# Mutational analysis of an antibody Fv designed against a heavy metal-associated domain protein

The target is a heavy metal-associated domain protein from *Subdoligranulum*. The site spans two helical segments and an adjoining loop.

Target sequence: MPDDTGGRQHRRFPTTNKNQEDRILMKKMMKVEGMHCAGCSGRLKRLLEALPAVESAAADHAAGTAEVTLKSDLSADALKATVEKAGFTLVSVESAG

Starting Fv: VH: EVQLVQSGAEVKKPGSSVKVSCKASGGTISNYIVSWVRQAPGQGLEWMGGYNLASGTINYAQKFQGRVTITADESTSTAYMELSSLRSEDTAVYYCARSPDIPEEDAGDDPNWFAYWGQGTLVTVSS VL: DIQMTQSPSSLSASVGDRVTITCRASQSINSFFNWYQQKPGKAPKLLIYDALLLESGVPSRFSGSGSGTDFTLTISSLQPEDFATYYCQQEKSFPLTFGQGTKLEIK

The predicted pose of the binder on its target:
Amino acid sequence: MPDDTGGRQHRRFPTTNKNQEDRILMKKMMKVEGMHCAGCSGRLKRLLEALPAVESAAADHAAGTAEVTLKSDLSADALKATVEKAGFTLVSVESAG
Amino acid sequence: EVQLVQSGAEVKKPGSSVKVSCKASGGTISNYIVSWVRQAPGQGLEWMGGYNLASGTINYAQKFQGRVTITADESTSTAYMELSSLRSEDTAVYYCARSPDIPEEDAGDDPNWFAYWGQGTLVTVSS
Amino acid sequence: DIQMTQSPSSLSASVGDRVTITCRASQSINSFFNWYQQKPGKAPKLLIYDALLLESGVPSRFSGSGSGTDFTLTISSLQPEDFATYYCQQEKSFPLTFGQGTKLEIK
Repeated sequence: MPDDTGGRQHRRFPTTNKNQEDRILMKKMMKVEGMHCAGCSGRLKRLLEALPAVESAAADHAAGTAEVTLKSDLSADALKATVEKAGFTLVSVESAG
Repeated sequence: EVQLVQSGAEVKKPGSSVKVSCKASGGTISNYIVSWVRQAPGQGLEWMGGYNLASGTINYAQKFQGRVTITADESTSTAYMELSSLRSEDTAVYYCARSPDIPEEDAGDDPNWFAYWGQGTLVTVSS
Repeated sequence: DIQMTQSPSSLSASVGDRVTITCRASQSINSFFNWYQQKPGKAPKLLIYDALLLESGVPSRFSGSGSGTDFTLTISSLQPEDFATYYCQQEKSFPLTFGQGTKLEIK
């Protein structure tokens, strides 16, 4: 129960560095087919990082994997659409903790 | 901010050579690709070649192989393009252009779009 | 070599129009694809990279779409400063190649 909320209205104001530092970031791991070069990984990374919900992304063409660290929830359908726009196939998505 | 400043316009006779310079300021010294692109009067853009300063790799369009030499002097942040055996159809504006900085963690991903362009150098080849 | 074919070669449009320019690659280039704008007497300017991503400072009325072989540049509401020649470019393989250009003129 939040007991220390007496009368302060500024908790409705967004955007303090303190609030962002306290957030727990979600990660999702993806298995991706069709990435055959380092340029392929870089393009997928850039497209994933352009999504508003994504804090950071990584892609590994040798392993056939990608990872997103999320600021907010992001559907598997949105991830699939982005992977397909990059020219690849999303095989699976797993939450990683 | 990245700026590319090219050498001035030149008038050349057929059979001679031209060397165009492109001095860069801002950005990293050697973590990018510098490219040369030309445009004949009223025509489109034509890539001539590029020098990946991060990897040391140079690629030339086959059309210019044997006539074009791309070099760079990192101490002065200046790239050069030399085109030999000039003919009248080589009359064009010659642009230097460069990629975004190549991130160290993604060194195998060498993006090769032309984020920055010089002002162009008109080379006129006439008798 | 990968040939890039733009359509149309030229068009006339009015301020406020929605304009669409297409580019077709002779073989798949995934999203190794970029758009440039060039005004007379000026160097080209990057608009869109990776087929979809807007370069910093480019107005949001510009957007790109496509992957593989078919790509589109859209201007949602044409402004006077948008009258220029537009070029597509592939970076999948050497030699890097441009489309022949699309000249956009004011009607």

Every structure and binding outcome described here is a computational prediction, not a measurement. Numbering is sequential along each chain; binder residues are prefixed VH or VL, and unprefixed residues belong to the target.

In the starting model, VH D109 and VL D50 form salt bridges with R46, which VH W113 and VL L53 also contact. VL S31, VL F32 and VL D50 lie against R43, while VL L52 and VL L53 meet L47. Each variant is compared with its parent sequence, the best design up to that point.

## 1. VH G108->D, VL Y49->K, VL L53->F

This mutant looks like a large step backward in predicted binding. In the parent, VH G108 grazes A38 and G39, framework residue VL Y49 grazes R46, and VL L53 rests on R46 and L47. The variant cannot be placed reliably. A lysine near R46 may be repelled, though either other mutation could be responsible.

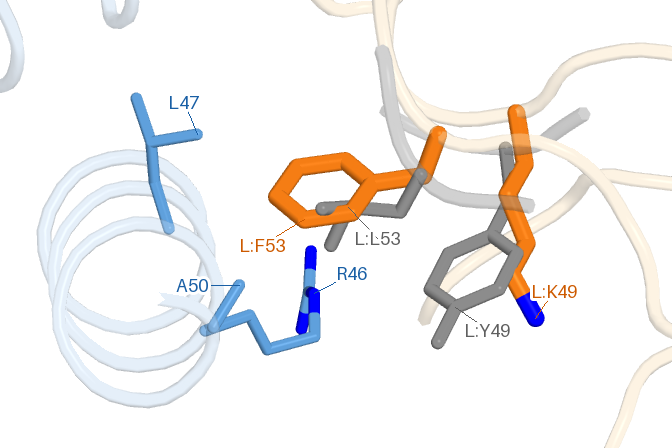
VL L53->F and VL Y49->K beside R46, L47 and A50, with old side chains gray, new ones orange and target residues blue. Throughout, dashed lines are the polar contacts of just the one model drawn; the text counts only contacts that most of the models share.

## 2. VH D106->W, VH G108->E, VL I29->P

The variant is predicted to engage the target far less strongly than the parent sequence, with no dependable binding mode. Both CDR-H3 positions originally make light contact, VH D106 with K45 and VH G108 with A38 and G39, and may lack room for larger residues. VL I29 has no stable contact, but proline could distort CDR-L1.

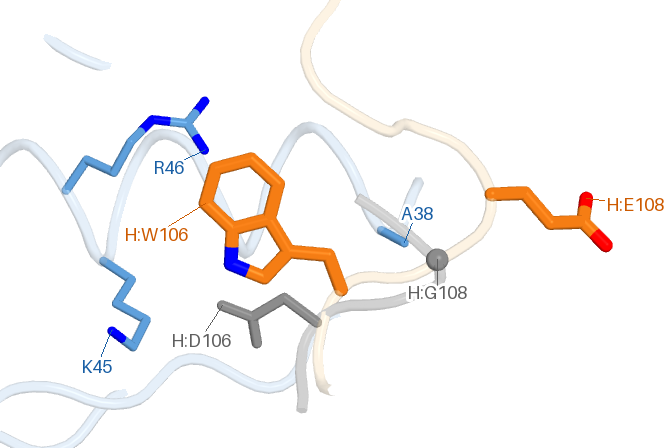
VH D106->W and VH G108->E, overlaid on the parent pose, near A38, K45 and R46.

## 3. VL N30->I, VL E55->D, VL E91->S

Modelling marks this combination as a downgrade, and its placement is uncertain. In the parent, VL N30 only brushes A86 and G87, and neither glutamate contacts the target consistently, so the contacts do not explain the loss.

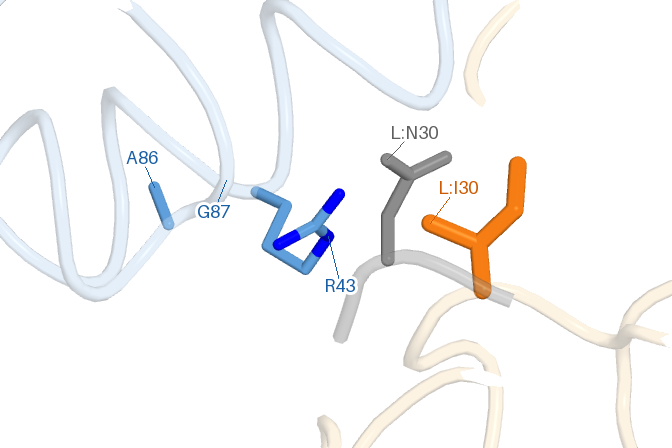
VL N30->I near R43, A86 and G87.

## 4. VH G108->S, VL N30->G, VL D50->Q

These mutations leave the predicted hold on the target much looser, without a well-defined complex. VH G108 and VL N30 are peripheral, whereas VL D50 in CDR-L2 lies against R43 and pairs with R46. Neutral glutamine cannot preserve that salt bridge, a plausible but unisolated cause.

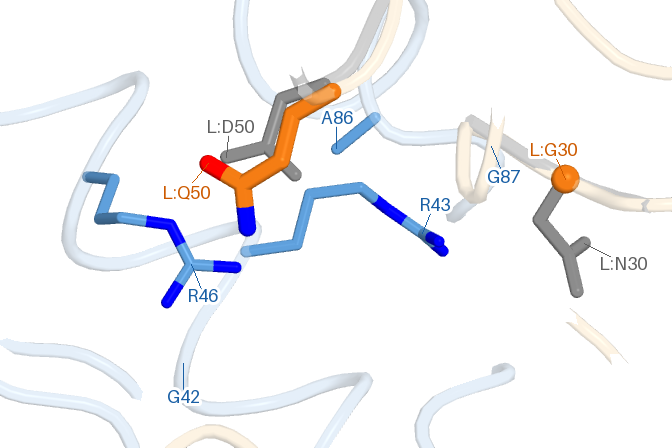
VL D50->Q and VL N30->G, overlaid on the parent pose, near R43, R46, A86 and G87.

## 5. VH W113->H, VL S31->T, VL L52->M

The mutant appears to be a major setback in the prediction, and its contacts cannot be assigned. In the parent, VH W113 covers R46, VL S31 meets R43 and hydrogen-bonds to the K85 backbone, and VL L52 contacts L47 and K85. Histidine offers arginine less surface than tryptophan, and the two milder substitutions may also disturb the fit.

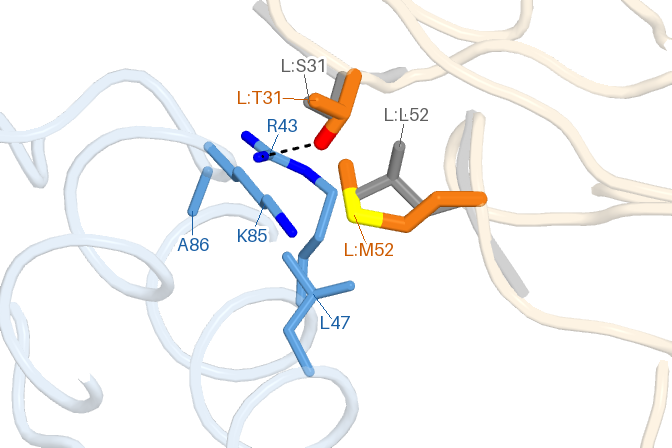
VL S31->T and VL L52->M near R43, L47, K85 and A86.

## 6. VH S55->Y, VL N30->I, VL E55->Q

This variant is expected to bind about as strongly as the parent sequence, which is retained. VL I30 settles against F88, where asparagine only skimmed A86 and G87. The other two positions make no lasting contact before or after. The new hydrophobic contact is chemically reasonable but brings no net gain in this combination.

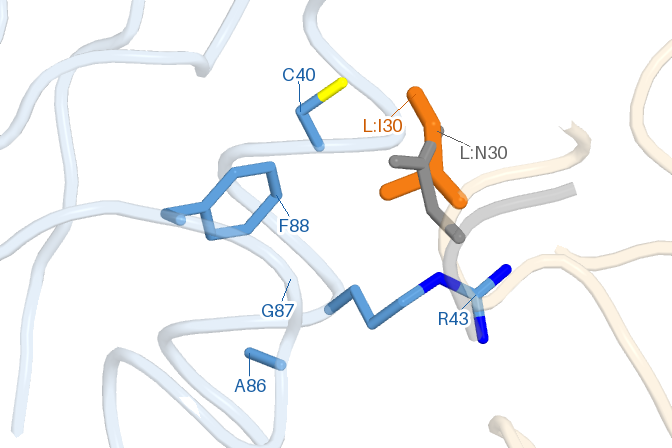
VL N30->I near A86, G87 and F88.

## 7. VH G108->E, VL S31->Y, VL F32->Y

Computationally, this set is a severe downgrade, yielding no credible complex. All three mutations add bulk: at VH G108 beside A38 and G39, at VL S31 by R43 and K85, and at VL F32 against G39, C40 and R43. Crowding is a possible explanation.

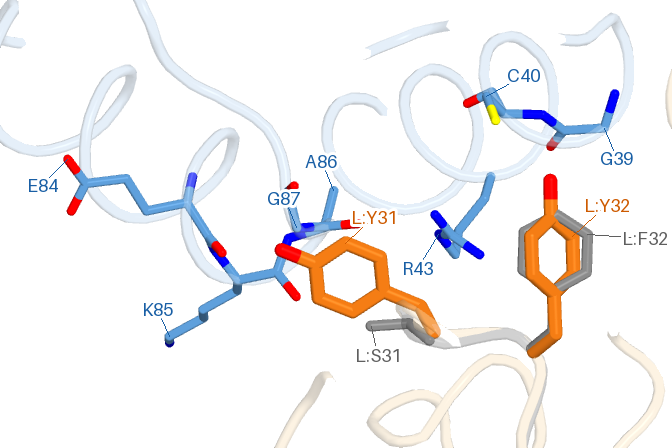
VL S31->Y and VL F32->Y, overlaid on the parent pose, near G39, C40, R43 and K85.

## 8. VH D109->T, VL N30->G, VL D50->S

The modelled grip becomes far weaker, and no orientation is well supported. Besides trimming peripheral VL N30, the variant removes both aspartates that pair with R46. Leaving that arginine without either countercharge is probably costly.

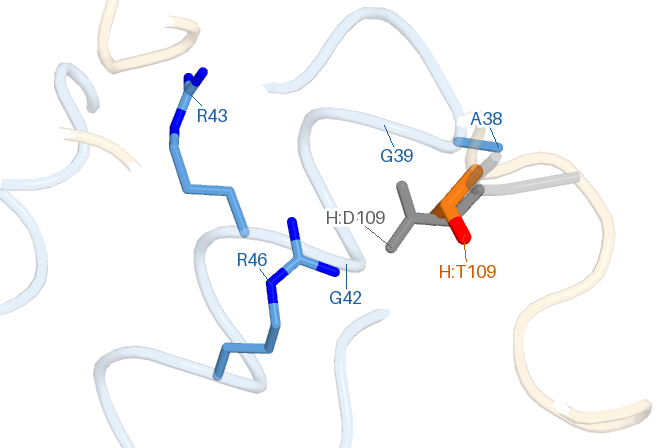
VH D109->T, overlaid on the parent pose, near G39, G42 and R46.

## 9. VL S31->I

This mutant looks like a large improvement in predicted binding and becomes the parent sequence. Serine at this CDR-L1 position contacts R43 and hydrogen-bonds to the K85 backbone. Isoleucine gives up that bond, keeps R43, and adds L47 and A86. Covering this nonpolar patch between the helices appears to be worth more than the hydrogen bond.

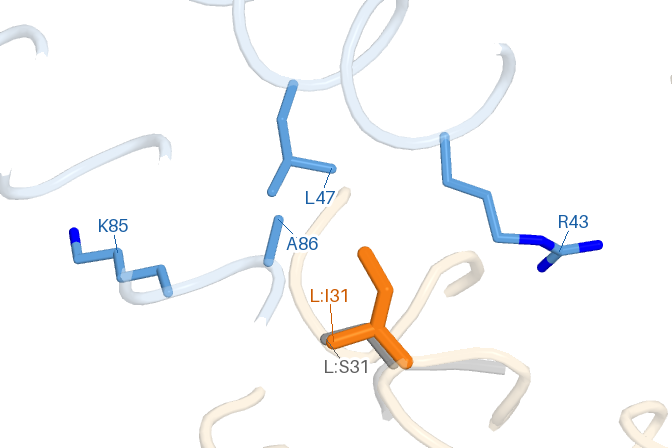
VL S31->I near R43, L47, K85 and A86.

## 10. VH D109->T

The variant is computed to engage the target less strongly than its parent. Aspartate lies against G39 and G42 and forms a salt bridge with R46; threonine retains only G42. The lost ion pair and reduced packing likely account for the decline in this background.

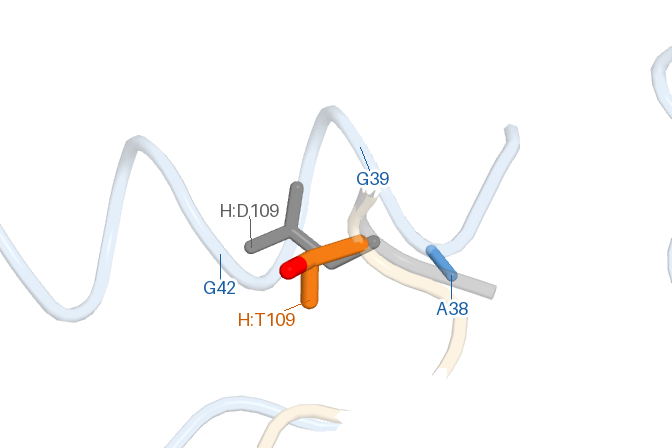
VH D109->T near A38, G39 and G42, with the parent overlaid on the variant's pose.

## 11. VH W113->F, VL N30->L, VL F32->G

Modelling indicates an upgrade, and all three mutations are carried forward. VH F113 preserves the aromatic contact with R46, and VL L30 offers a nonpolar surface to F88, which asparagine also contacts in the current parent. VL G32 gives up packing against G39, C40 and R43, keeping only a marginal touch on R43.

Elsewhere, VH D106 gains a salt bridge with K45, while R43 loses a salt bridge with VL D50 and packing with VL E91. The smaller residues may let the Fv reseat, but no single mutation can be credited.

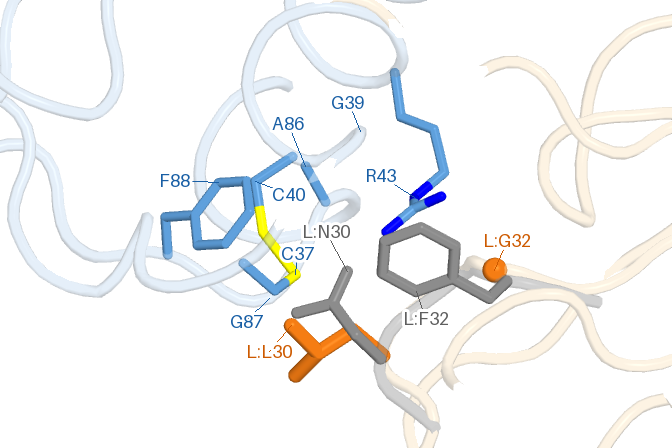
VL F32->G and VL N30->L near G39, C40, R43 and F88.

## 12. VH P111->N, VL D50->T, VL E91->V

These changes greatly loosen the predicted hold and leave the geometry unresolved. In the parent, VL D50 pairs with R46 and VL E91 now pairs with R43, so each arginine loses an acidic partner. Replacing VH P111, which skims R46, may additionally make CDR-H3 more flexible.

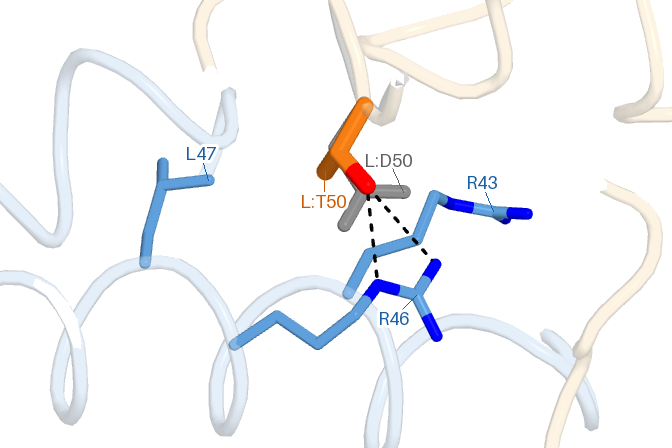
VL D50->T near R43, R46 and L47.

## 13. VH D109->R, VL I31->N, VL D50->S

The prediction is a long step backward, with no trustworthy arrangement of the complex. Both salt bridges to R46 are removed, and a positive charge is introduced near it. Polar asparagine also replaces the isoleucine against R43, L47 and A86. Each change could contribute.

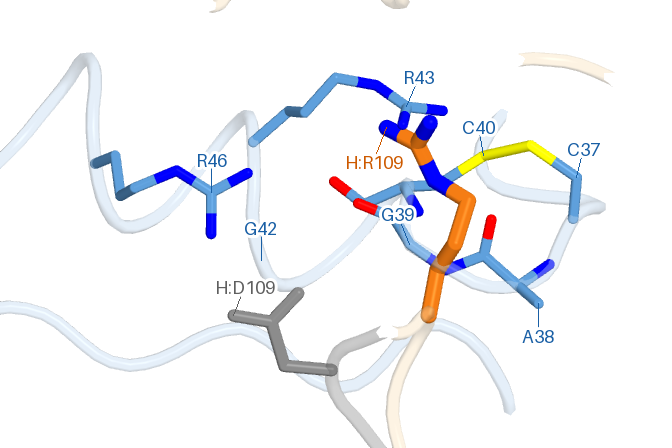
VH D109->R, overlaid on the parent pose, near G39, G42, R43 and R46.

## 14. VH D109->T, VL E91->D, VL F94->K

This variant is predicted to bind more strongly than the parent sequence and replaces it. VH T109 exchanges the R46 salt bridge for packing against A38 and G42. In CDR-L3, VL D91 keeps the salt bridge to R43 and adds a backbone hydrogen bond with it. VL K94, like the phenylalanine before it, makes no persistent contact, while VL L53 newly reaches A50.

VH D109->T alone is unfavorable in variant 10, so the gain probably depends on the accompanying mutations or the altered parent.

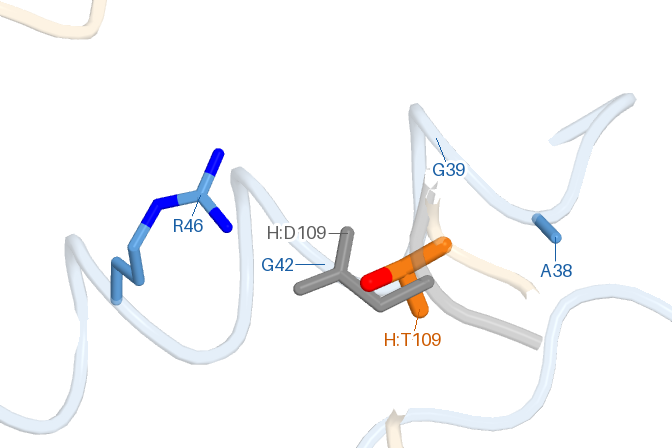
VH D109->T near A38, G39, G42 and R46.

## 15. VH F113->I, VL G32->R, VL L53->I

In the model this is a steep downgrade, and the Fv finds no convincing position. The parent sets VH F113 against R46 and VL L53 against R46, L47 and A50; beta-branched isoleucine may fit either place poorly. Arginine in place of VL G32 could also crowd and repel R43.

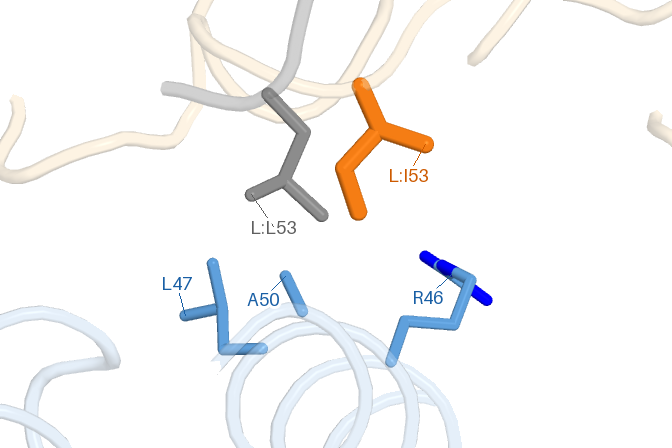
VL L53->I near R46, L47 and A50.

## 16. VH T109->D, VL I31->S, VL G32->F

Restoring these starting residues leaves the computed hold much looser. VH D109 regains the R46 salt bridge, and VL F32 again covers G39, C40 and R43. However, VL S31 only grazes R43, K85 and A86, and VL L53 loses A50. Given variant 9, loss of the isoleucine packing is the likeliest cause, although it is not isolated here.

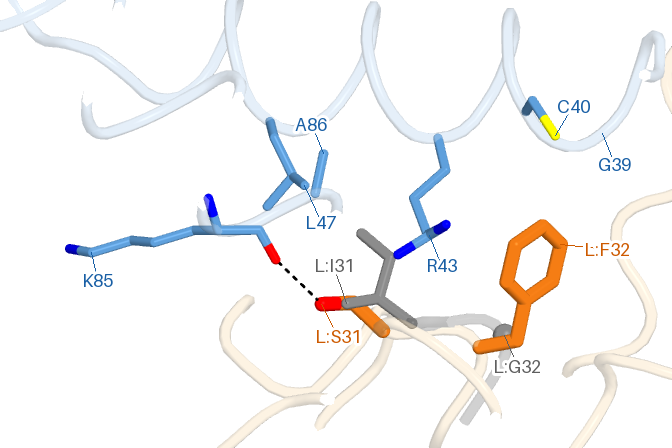
VL I31->S and VL G32->F near G39, C40, R43, L47 and A86.

## Final design and preferences of the target

Variant 14 is the best design, with a confidently modelled interface and far better predicted binding than the start. It carries VH D109->T, VH W113->F, VL N30->L, VL S31->I, VL F32->G, VL E91->D and VL F94->K.

Final Fv: VH: EVQLVQSGAEVKKPGSSVKVSCKASGGTISNYIVSWVRQAPGQGLEWMGGYNLASGTINYAQKFQGRVTITADESTSTAYMELSSLRSEDTAVYYCARSPDIPEEDAGTDPNFFAYWGQGTLVTVSS VL: DIQMTQSPSSLSASVGDRVTITCRASQSILIGFNWYQQKPGKAPKLLIYDALLLESGVPSRFSGSGSGTDFTLTISSLQPEDFATYYCQQDKSKPLTFGQGTKLEIK

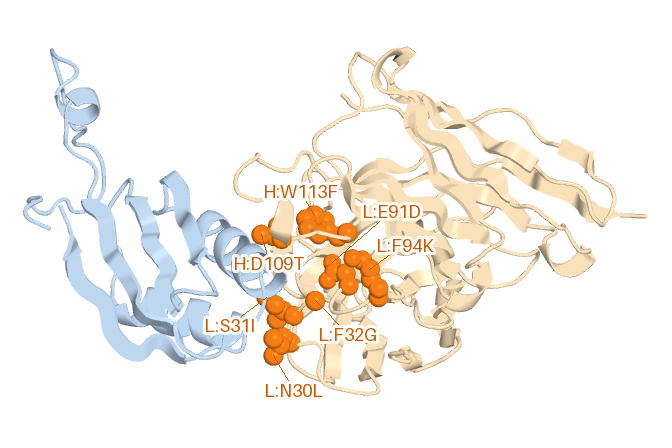
The final complex, with the target pale blue, the binder pale orange and side chains that differ from the start as orange spheres.

The predictions favor nonpolar coverage of L47 and its surroundings. VL I31, which reaches R43, L47 and A86, has the clearest individual support. VL L52 and VL L53 share L47, and VL L30 extends the interface to F88.

They also favor acidic partners for the basic residues: VL D50 for R46, VL D91 for R43 and VH D106 for K45. Aromatic VH F113 adds packing on R46. A second salt bridge to R46 can be spared in some backgrounds, as VH T109 shows, and the ring of VL F32 is likewise dispensable.

Changes to avoid, on these predictions, include removing the charge of VL D50, making VL I31 polar, placing positive residues near R43 or R46, and enlarging VH G108. Apart from the isolated preference for isoleucine over serine at VL position 31, these cautions are inferred from variants carrying several mutations.